The target is the putative mRNA interferase YoeB from Bacteroidota.

Target sequence: MIFEIDYTFEALEDIEKLKNTGNKVVLKKLFSLIQELKHHPETGTGKPERLKHYQQNTWSRRIDKKNRLVYLIDGTKIVVTILGAYGHYGDK

Starting nanobody, numbered sequentially rather than by an antibody scheme: QLQLVESGGGLVQAGGSLRLSCTASGFTFGAGWFRQGPGKEREFVASISRGGILTYYADSVKGRFTISRDNAKNTLYLQMNSLKSEDTAVYYCATSRRRRFVPINEEDYDYWGKGTRVTVSS

Here is the predicted structure of the unmutated complex.
Amino acid sequence: MIFEIDYTFEALEDIEKLKNTGNKVVLKKLFSLIQELKHHPETGTGKPERLKHYQQNTWSRRIDKKNRLVYLIDGTKIVVTILGAYGHYGDK
Amino acid sequence: QLQLVESGGGLVQAGGSLRLSCTASGFTFGAGWFRQGPGKEREFVASISRGGILTYYADSVKGRFTISRDNAKNTLYLQMNSLKSEDTAVYYCATSRRRRFVPINEEDYDYWGKGTRVTVSS
């Protein structure tokens, strides 16, 4: 089963911020995580963690020490929506 | 200074519905609704992320209220169904300049409207 990846406007802004840092290691990790999400959104690298605070099926993975990838899993539509990719979000 | 104006309040019978609107010069990040009933402290009702995908509801309104936003119109909505007498309150919309998806605490919100009154009669 292969998930379709969608991006919110916020997530696209975050990715641009990461690109603007010039840190290719972080971008490579981000891309690697997104590839994993296509196939296994709940498992893999970056310490996948369900964010129980949200009422929607929301997860996070670590991109590096400073940055988290936050995403929503819709198993019915087989879609993962990237919600954020820069810094930490305080809604834990 | 960002300005927020609520509308759509009024008198409604129990079991009825109302839709609140909040127009603003701009919303930055998360936005939400709070309410203050007679003799009570102001309490969280619902919040929605800037992109509109994440929502969070207080347990007392979950399943009955729906928060939404139209970013093109800078408008936040609260659809209130199956209204009960305990929903009687002044409803405030608010928005945060802080980087949070769905803030739930009052201190997370930076700008507030003046409120719109909702009265639910039995």

Every structure and outcome here comes from computation, not measurement.

Round 1 makes I53V in the binder. The starting design cannot be placed reliably on the target, so the partners of Ile53 are unknown. The variant is predicted to bind more tightly and becomes the reference, the best design so far, on which further mutations are made. Val53 rests against target Thr8 and Leu83, where a side chain one carbon smaller probably fits more easily.

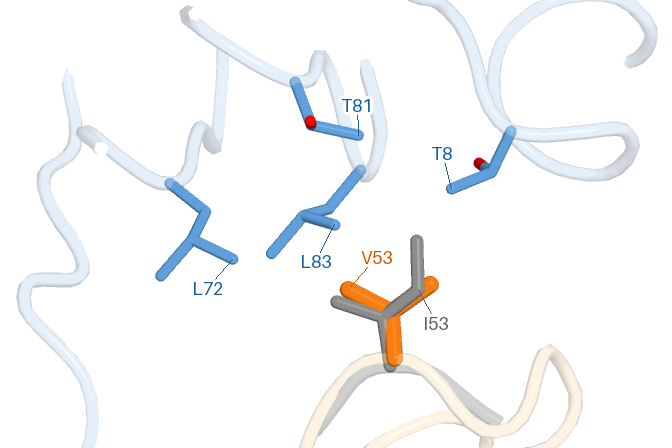
I53V beside target Thr8, Leu72, Thr81 and Leu83, with the old side chain gray, the new one orange and target residues blue. Dashes in these pictures mark polar contacts in a single prediction; the text counts only contacts that most of the models share.

Round 2 combines L54I and F101I. Binder Leu54 touches target Tyr54, Gln56 and Leu83, while binder Phe101 lies against target Tyr54, Val70, Leu83 and Tyr89. This design is predicted to bind more weakly, so the reference stays. No dependable complex emerges. Either mutation could spoil the fit to this largely hydrophobic patch.

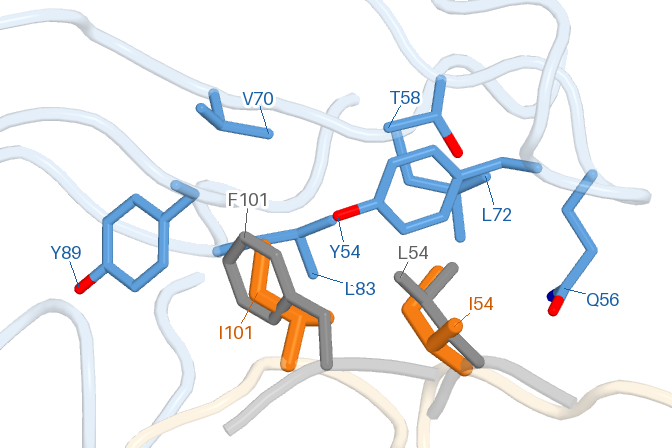
L54I and F101I with target Tyr54, Gln56, Val70, Leu83 and Tyr89.

In round 3, R99S shortens a binder arginine that leans on target Lys92. Predicted binding is weaker, and the binder's position becomes uncertain. Serine may lack the reach to meet the target's C-terminal tail.

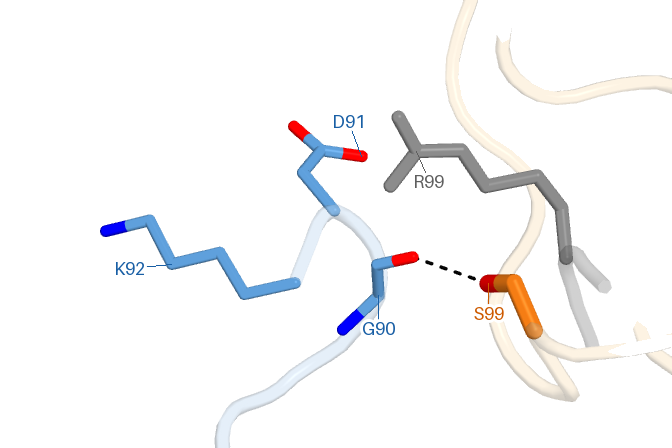
R99S near target Gly90, Asp91 and Lys92.

Round 4 tries Y56L, replacing a binder ring that sits against target Gln55. The leucine variant is predicted to bind more weakly. It has no reliable placement, but a branched side chain plausibly covers the glutamine less well than a flat ring.

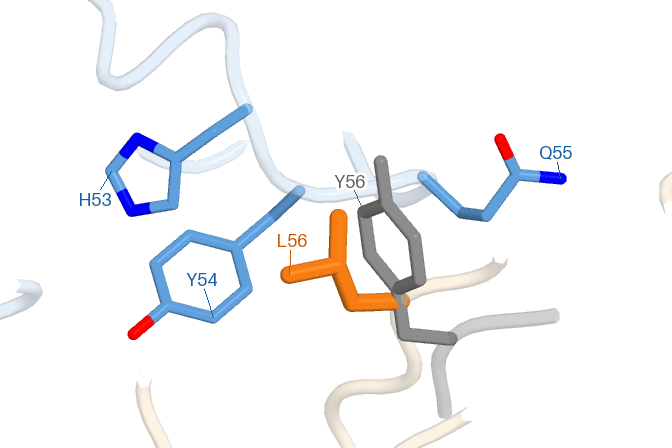
Y56L near target His53, Tyr54 and Gln55.

Round 5 changes the same contact with target Gln55 through Y56N. Again the prediction is weaker binding, without a settled complex. Since neither a greasy nor a polar replacement serves, tyrosine's size and shape seem to matter.

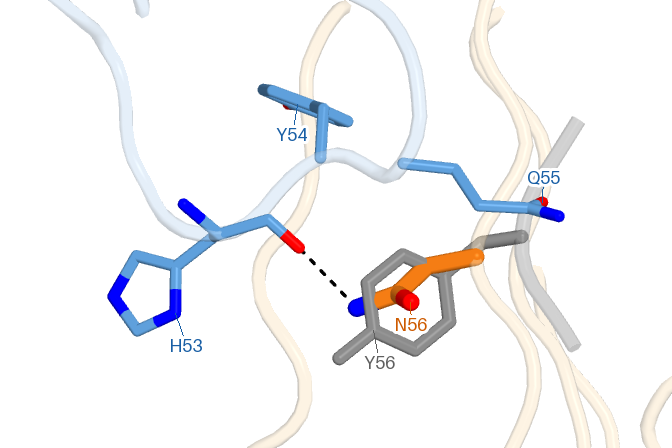
Y56N near target His53, Tyr54 and Gln55.

Round 6 brings L54F to the binder leucine lying among target Tyr54, Gln56 and Leu83. The result is predicted to bind far more weakly. Its contacts cannot be assigned, though the rigid ring is probably too bulky for this space.

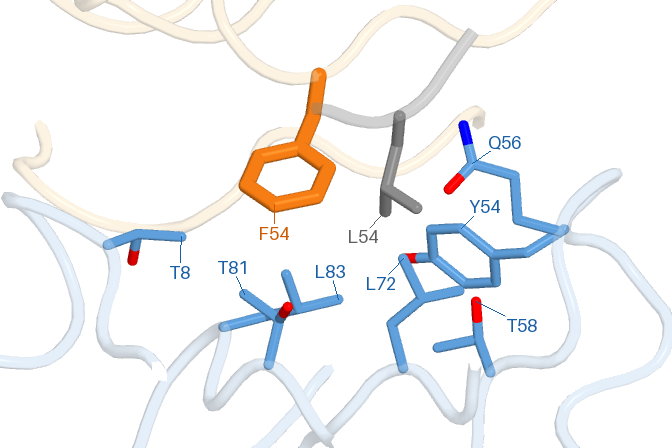
L54F among target Tyr54, Gln56, Thr58, Leu72 and Leu83.

Round 7 pairs R99F with R100K. Binder Arg99 touches target Lys92, and binder Arg100 lies along target Glu10 while forming a salt bridge with Asp14. Predicted binding falls sharply, leaving no trustworthy arrangement. Phenylalanine removes a charge, and lysine keeps one with less reach; either change could be responsible.

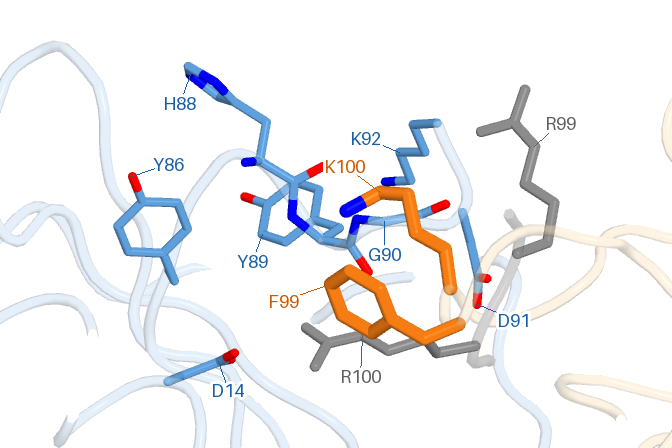
R99F and R100K laid onto the reference pose, with target Asp14, Tyr86, Tyr89, Asp91 and Lys92.

Round 8 joins R99S to F101K, altering the binder arginine beside target Lys92 and the ring against target Tyr54, Val70, Leu83 and Tyr89. The pair is predicted to bind far more weakly, with its position unresolved. The loss exceeds that of R99S alone, suggesting a further cost for putting a charge into the hydrophobic patch.

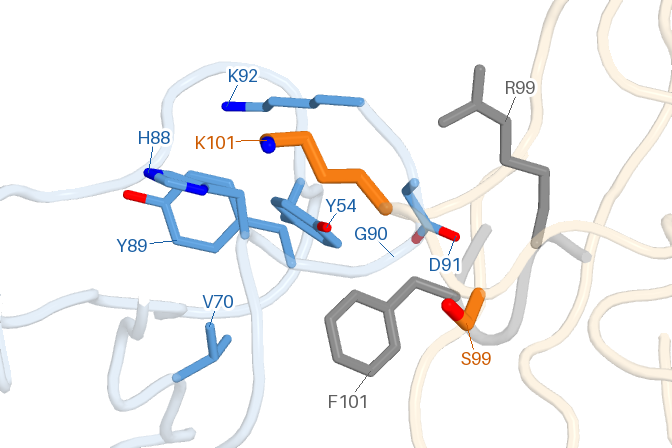
R99S and F101K laid onto the reference pose, with target Tyr54, Val70, Tyr89 and Lys92.

Round 9 makes G30A at a binder glycine with no consistent target contact. The variant is predicted to bind more tightly and becomes the reference. Ala30 has no steady partner either, but target Gln56 now hydrogen-bonds to the backbone of binder Val53 in place of binder Thr55. Direct contacts do not explain the gain; alanine may stiffen its loop.

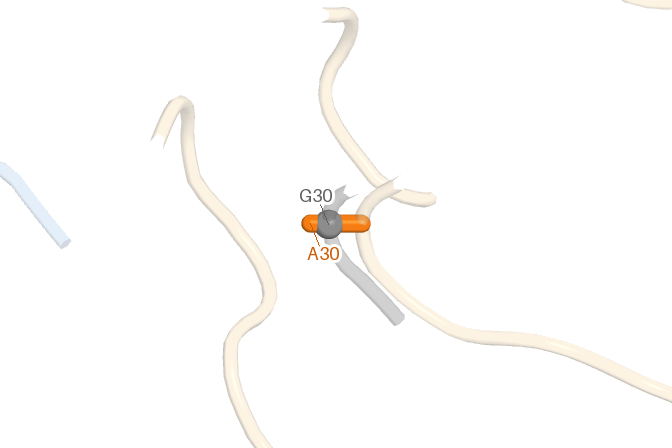
G30A, with no target residue close enough to draw.

In round 10, F101Q replaces the binder ring that meets target Tyr54, Val70, Leu83 and Tyr89. Much weaker binding is predicted, and no convincing complex forms. A flexible, polar side chain presumably cannot supply the ring's broad nonpolar surface.

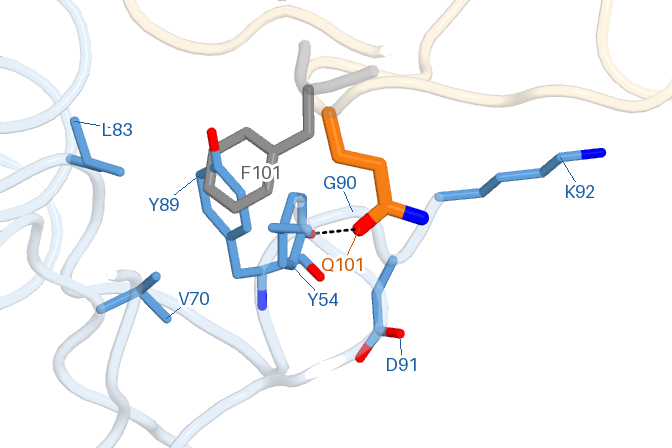
F101Q with target Tyr54, Val70, Leu83 and Tyr89.

Round 11 puts F101N into that same patch. This variant, too, is predicted to bind far more weakly and cannot be placed reliably. Similar results from amides of different length suggest that the missing hydrophobic ring is the problem.

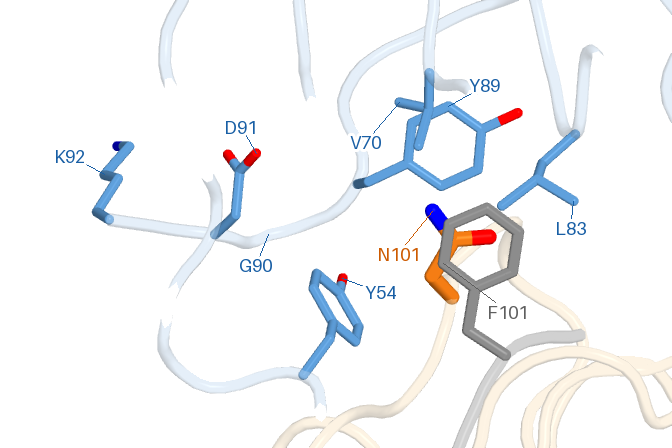
F101N with target Tyr54, Val70, Leu83 and Tyr89.

Round 12 makes Y56S at the binder tyrosine resting on target Gln55. The design is predicted to bind much more weakly. Ser56 hydrogen-bonds to that glutamine, and the binder shifts, with its Arg99 gaining a hydrogen bond to target His53 and its Arg100 one to the backbone of target Tyr86. Meanwhile, binder Arg50 stops packing against target Glu10, and binder Val53 loses target Gln56 and Leu83. New hydrogen bonds apparently do not repay the lost fit.

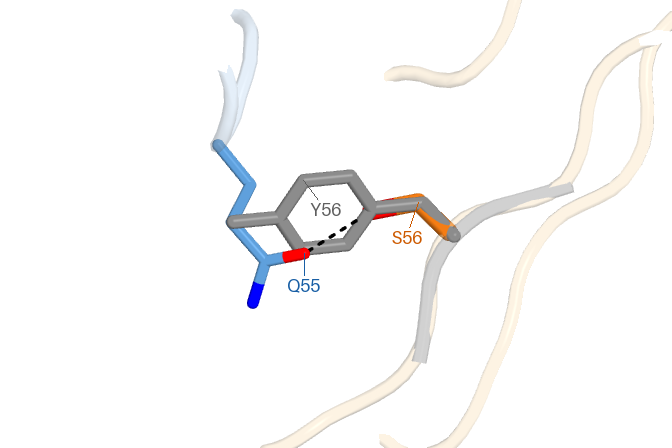
Y56S beside target Gln55, with the old binder laid onto the new pose.

Round 13 tries R100Y. Here binder Arg100 touches target Glu10 and Tyr89, hydrogen-bonds to the latter and forms a salt bridge with target Asp14. Predicted binding is far weaker, with no clear placement. In this reference, losing the arginine may leave that aspartate without a partner.

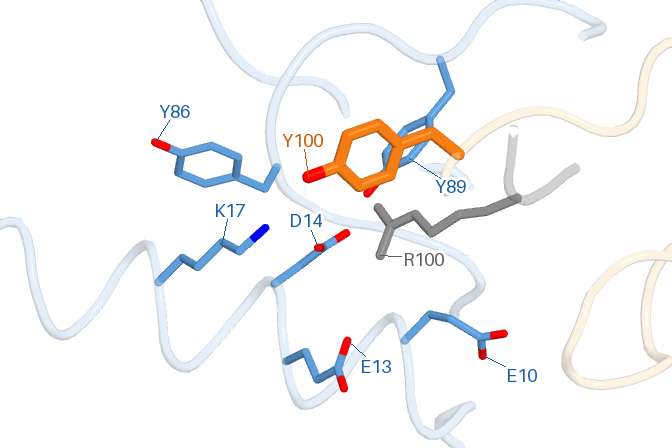
R100Y laid onto the reference pose, with target Glu10, Asp14, Tyr86 and Tyr89.

Round 14 makes G51S, where the binder backbone hydrogen-bonds to target Glu10. Tighter binding is predicted, and the mutation joins the reference. Ser51 keeps that bond and also touches target Thr8, so its small side chain probably fills space that glycine leaves empty.

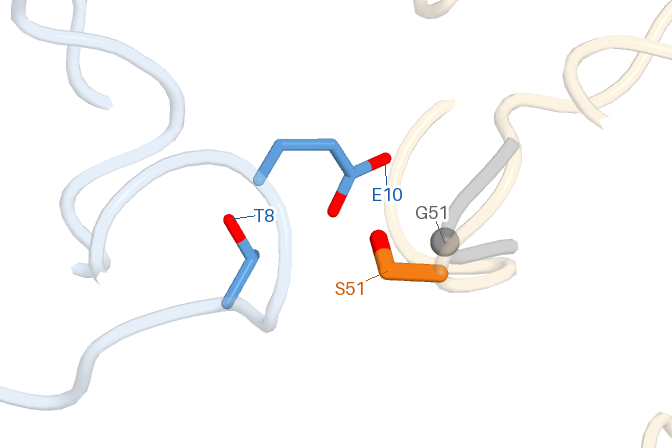
G51S beside target Thr8 and Glu10.

Round 15 combines V53I and L54F. Binder Val53 touches target Thr8 and Leu83 and bonds through its backbone to target Gln56; binder Leu54 meets target Tyr54, Gln56 and Leu83. The variant is predicted to bind far more weakly and finds no dependable position. Crowding is a likely cause, consistent with rounds 1 and 6.

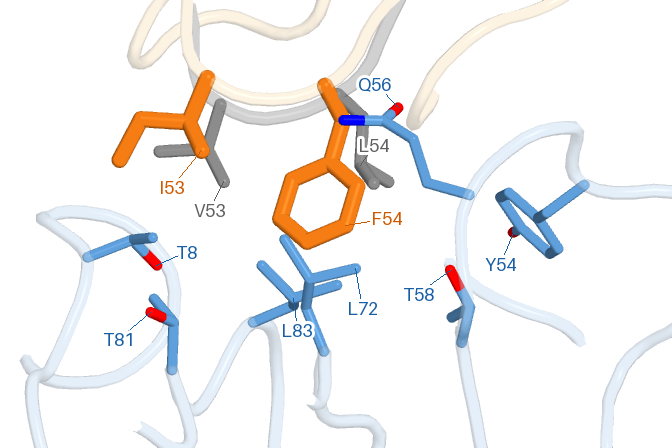
V53I and L54F laid onto the reference pose, with target Thr8, Tyr54, Gln56 and Leu83.

In round 16, V102W changes a binder valine lying against target Tyr54. The prediction is much weaker binding, with the complex undefined. Tryptophan may simply be too large here.

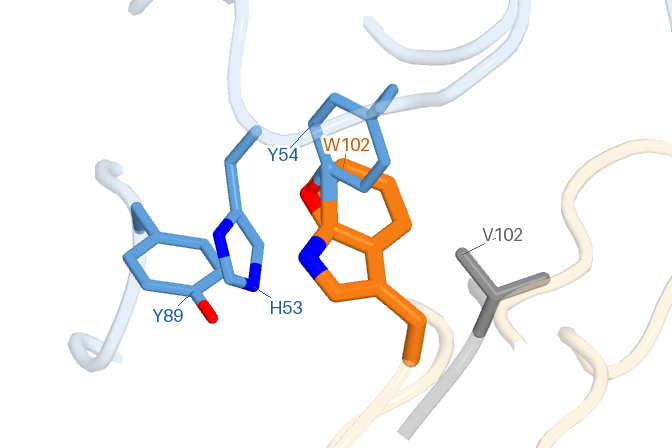
V102W near target His53, Tyr54 and Tyr89.

Round 17 pairs S49N with R100Y. Binder Ser49 only grazes target Glu10. Binder Arg100 lies against that glutamate and bonds to its backbone, forms a salt bridge with target Asp14, and bonds through its own backbone to target Asp91. The pair is predicted to bind more tightly, and both mutations are kept.

Binder Asn49 hydrogen-bonds to target Glu10, and binder Tyr100 settles against target Gly90 and Asp91. New hydrogen bonds link the backbone of binder Arg50 to target Glu10, and binder Ser51 to the backbone of target Phe9, although binder Val53 loses target Leu83. Binder Arg99 leaves target Asp91 and takes over the salt bridge with Asp14. That handover may explain the contrast with round 13, but this design also carries Asn49 and Ser51, so no single mutation earns the credit.

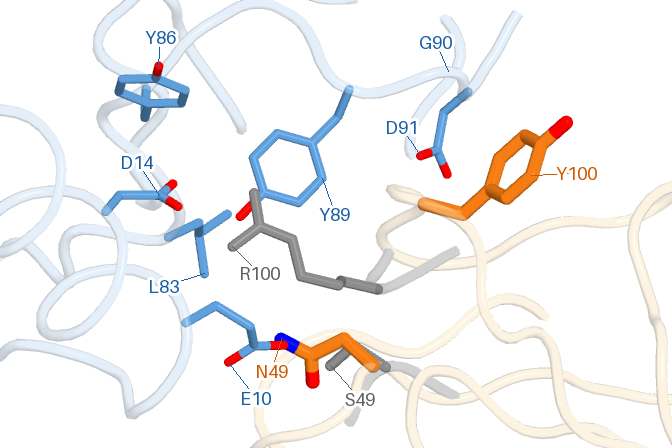
S49N and R100Y with target Glu10, Asp14, Gly90 and Asp91.

The round 17 design is the best overall. It carries G30A, S49N, G51S, I53V and R100Y, has a confidently modelled interface, and is predicted to bind far more tightly than the start.

Final sequence: QLQLVESGGGLVQAGGSLRLSCTASGFTFAAGWFRQGPGKEREFVASINRSGVLTYYADSVKGRFTISRDNAKNTLYLQMNSLKSEDTAVYYCATSRRRYFVPINEEDYDYWGKGTRVTVSS

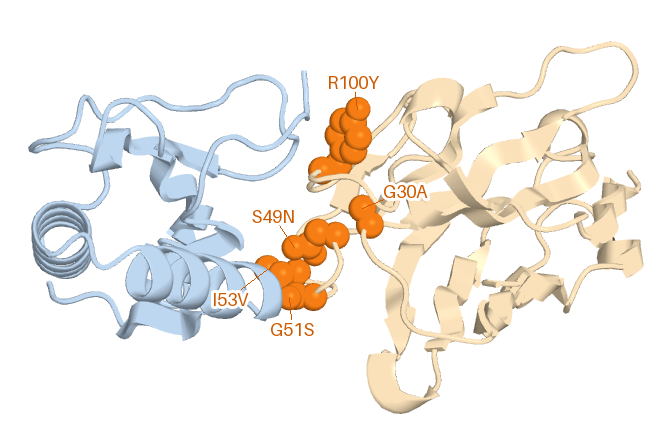
The whole final complex, with the target pale blue, the binder pale orange and side chains that differ from the start as orange spheres.

The predictions favor a closely fitted hydrophobic center. Binder Phe101 covers target Tyr54, Val70, Leu83 and Tyr89, supported by modest aliphatic side chains at binder Val53, Leu54 and Val102, while binder Tyr56 lays a ring against target Gln55. Around target Glu10, they favor small hydrogen-bonding residues, binder Asn49 and Ser51. The acidic helix also takes positive partners, with binder Arg50 meeting target Glu13 and binder Arg99 meeting target Asp14. Binder Tyr100 is favored only in the design where Arg99 supplies that bridge, and away from the interface alanine is preferred to glycine at binder position 30.

On the binder, the predictions argue against polar or charged residues at 101, extra bulk at 53, 54 or 102, losing the ring at 56 or the arginine at 99, and leaving no arginine to pair with target Asp14.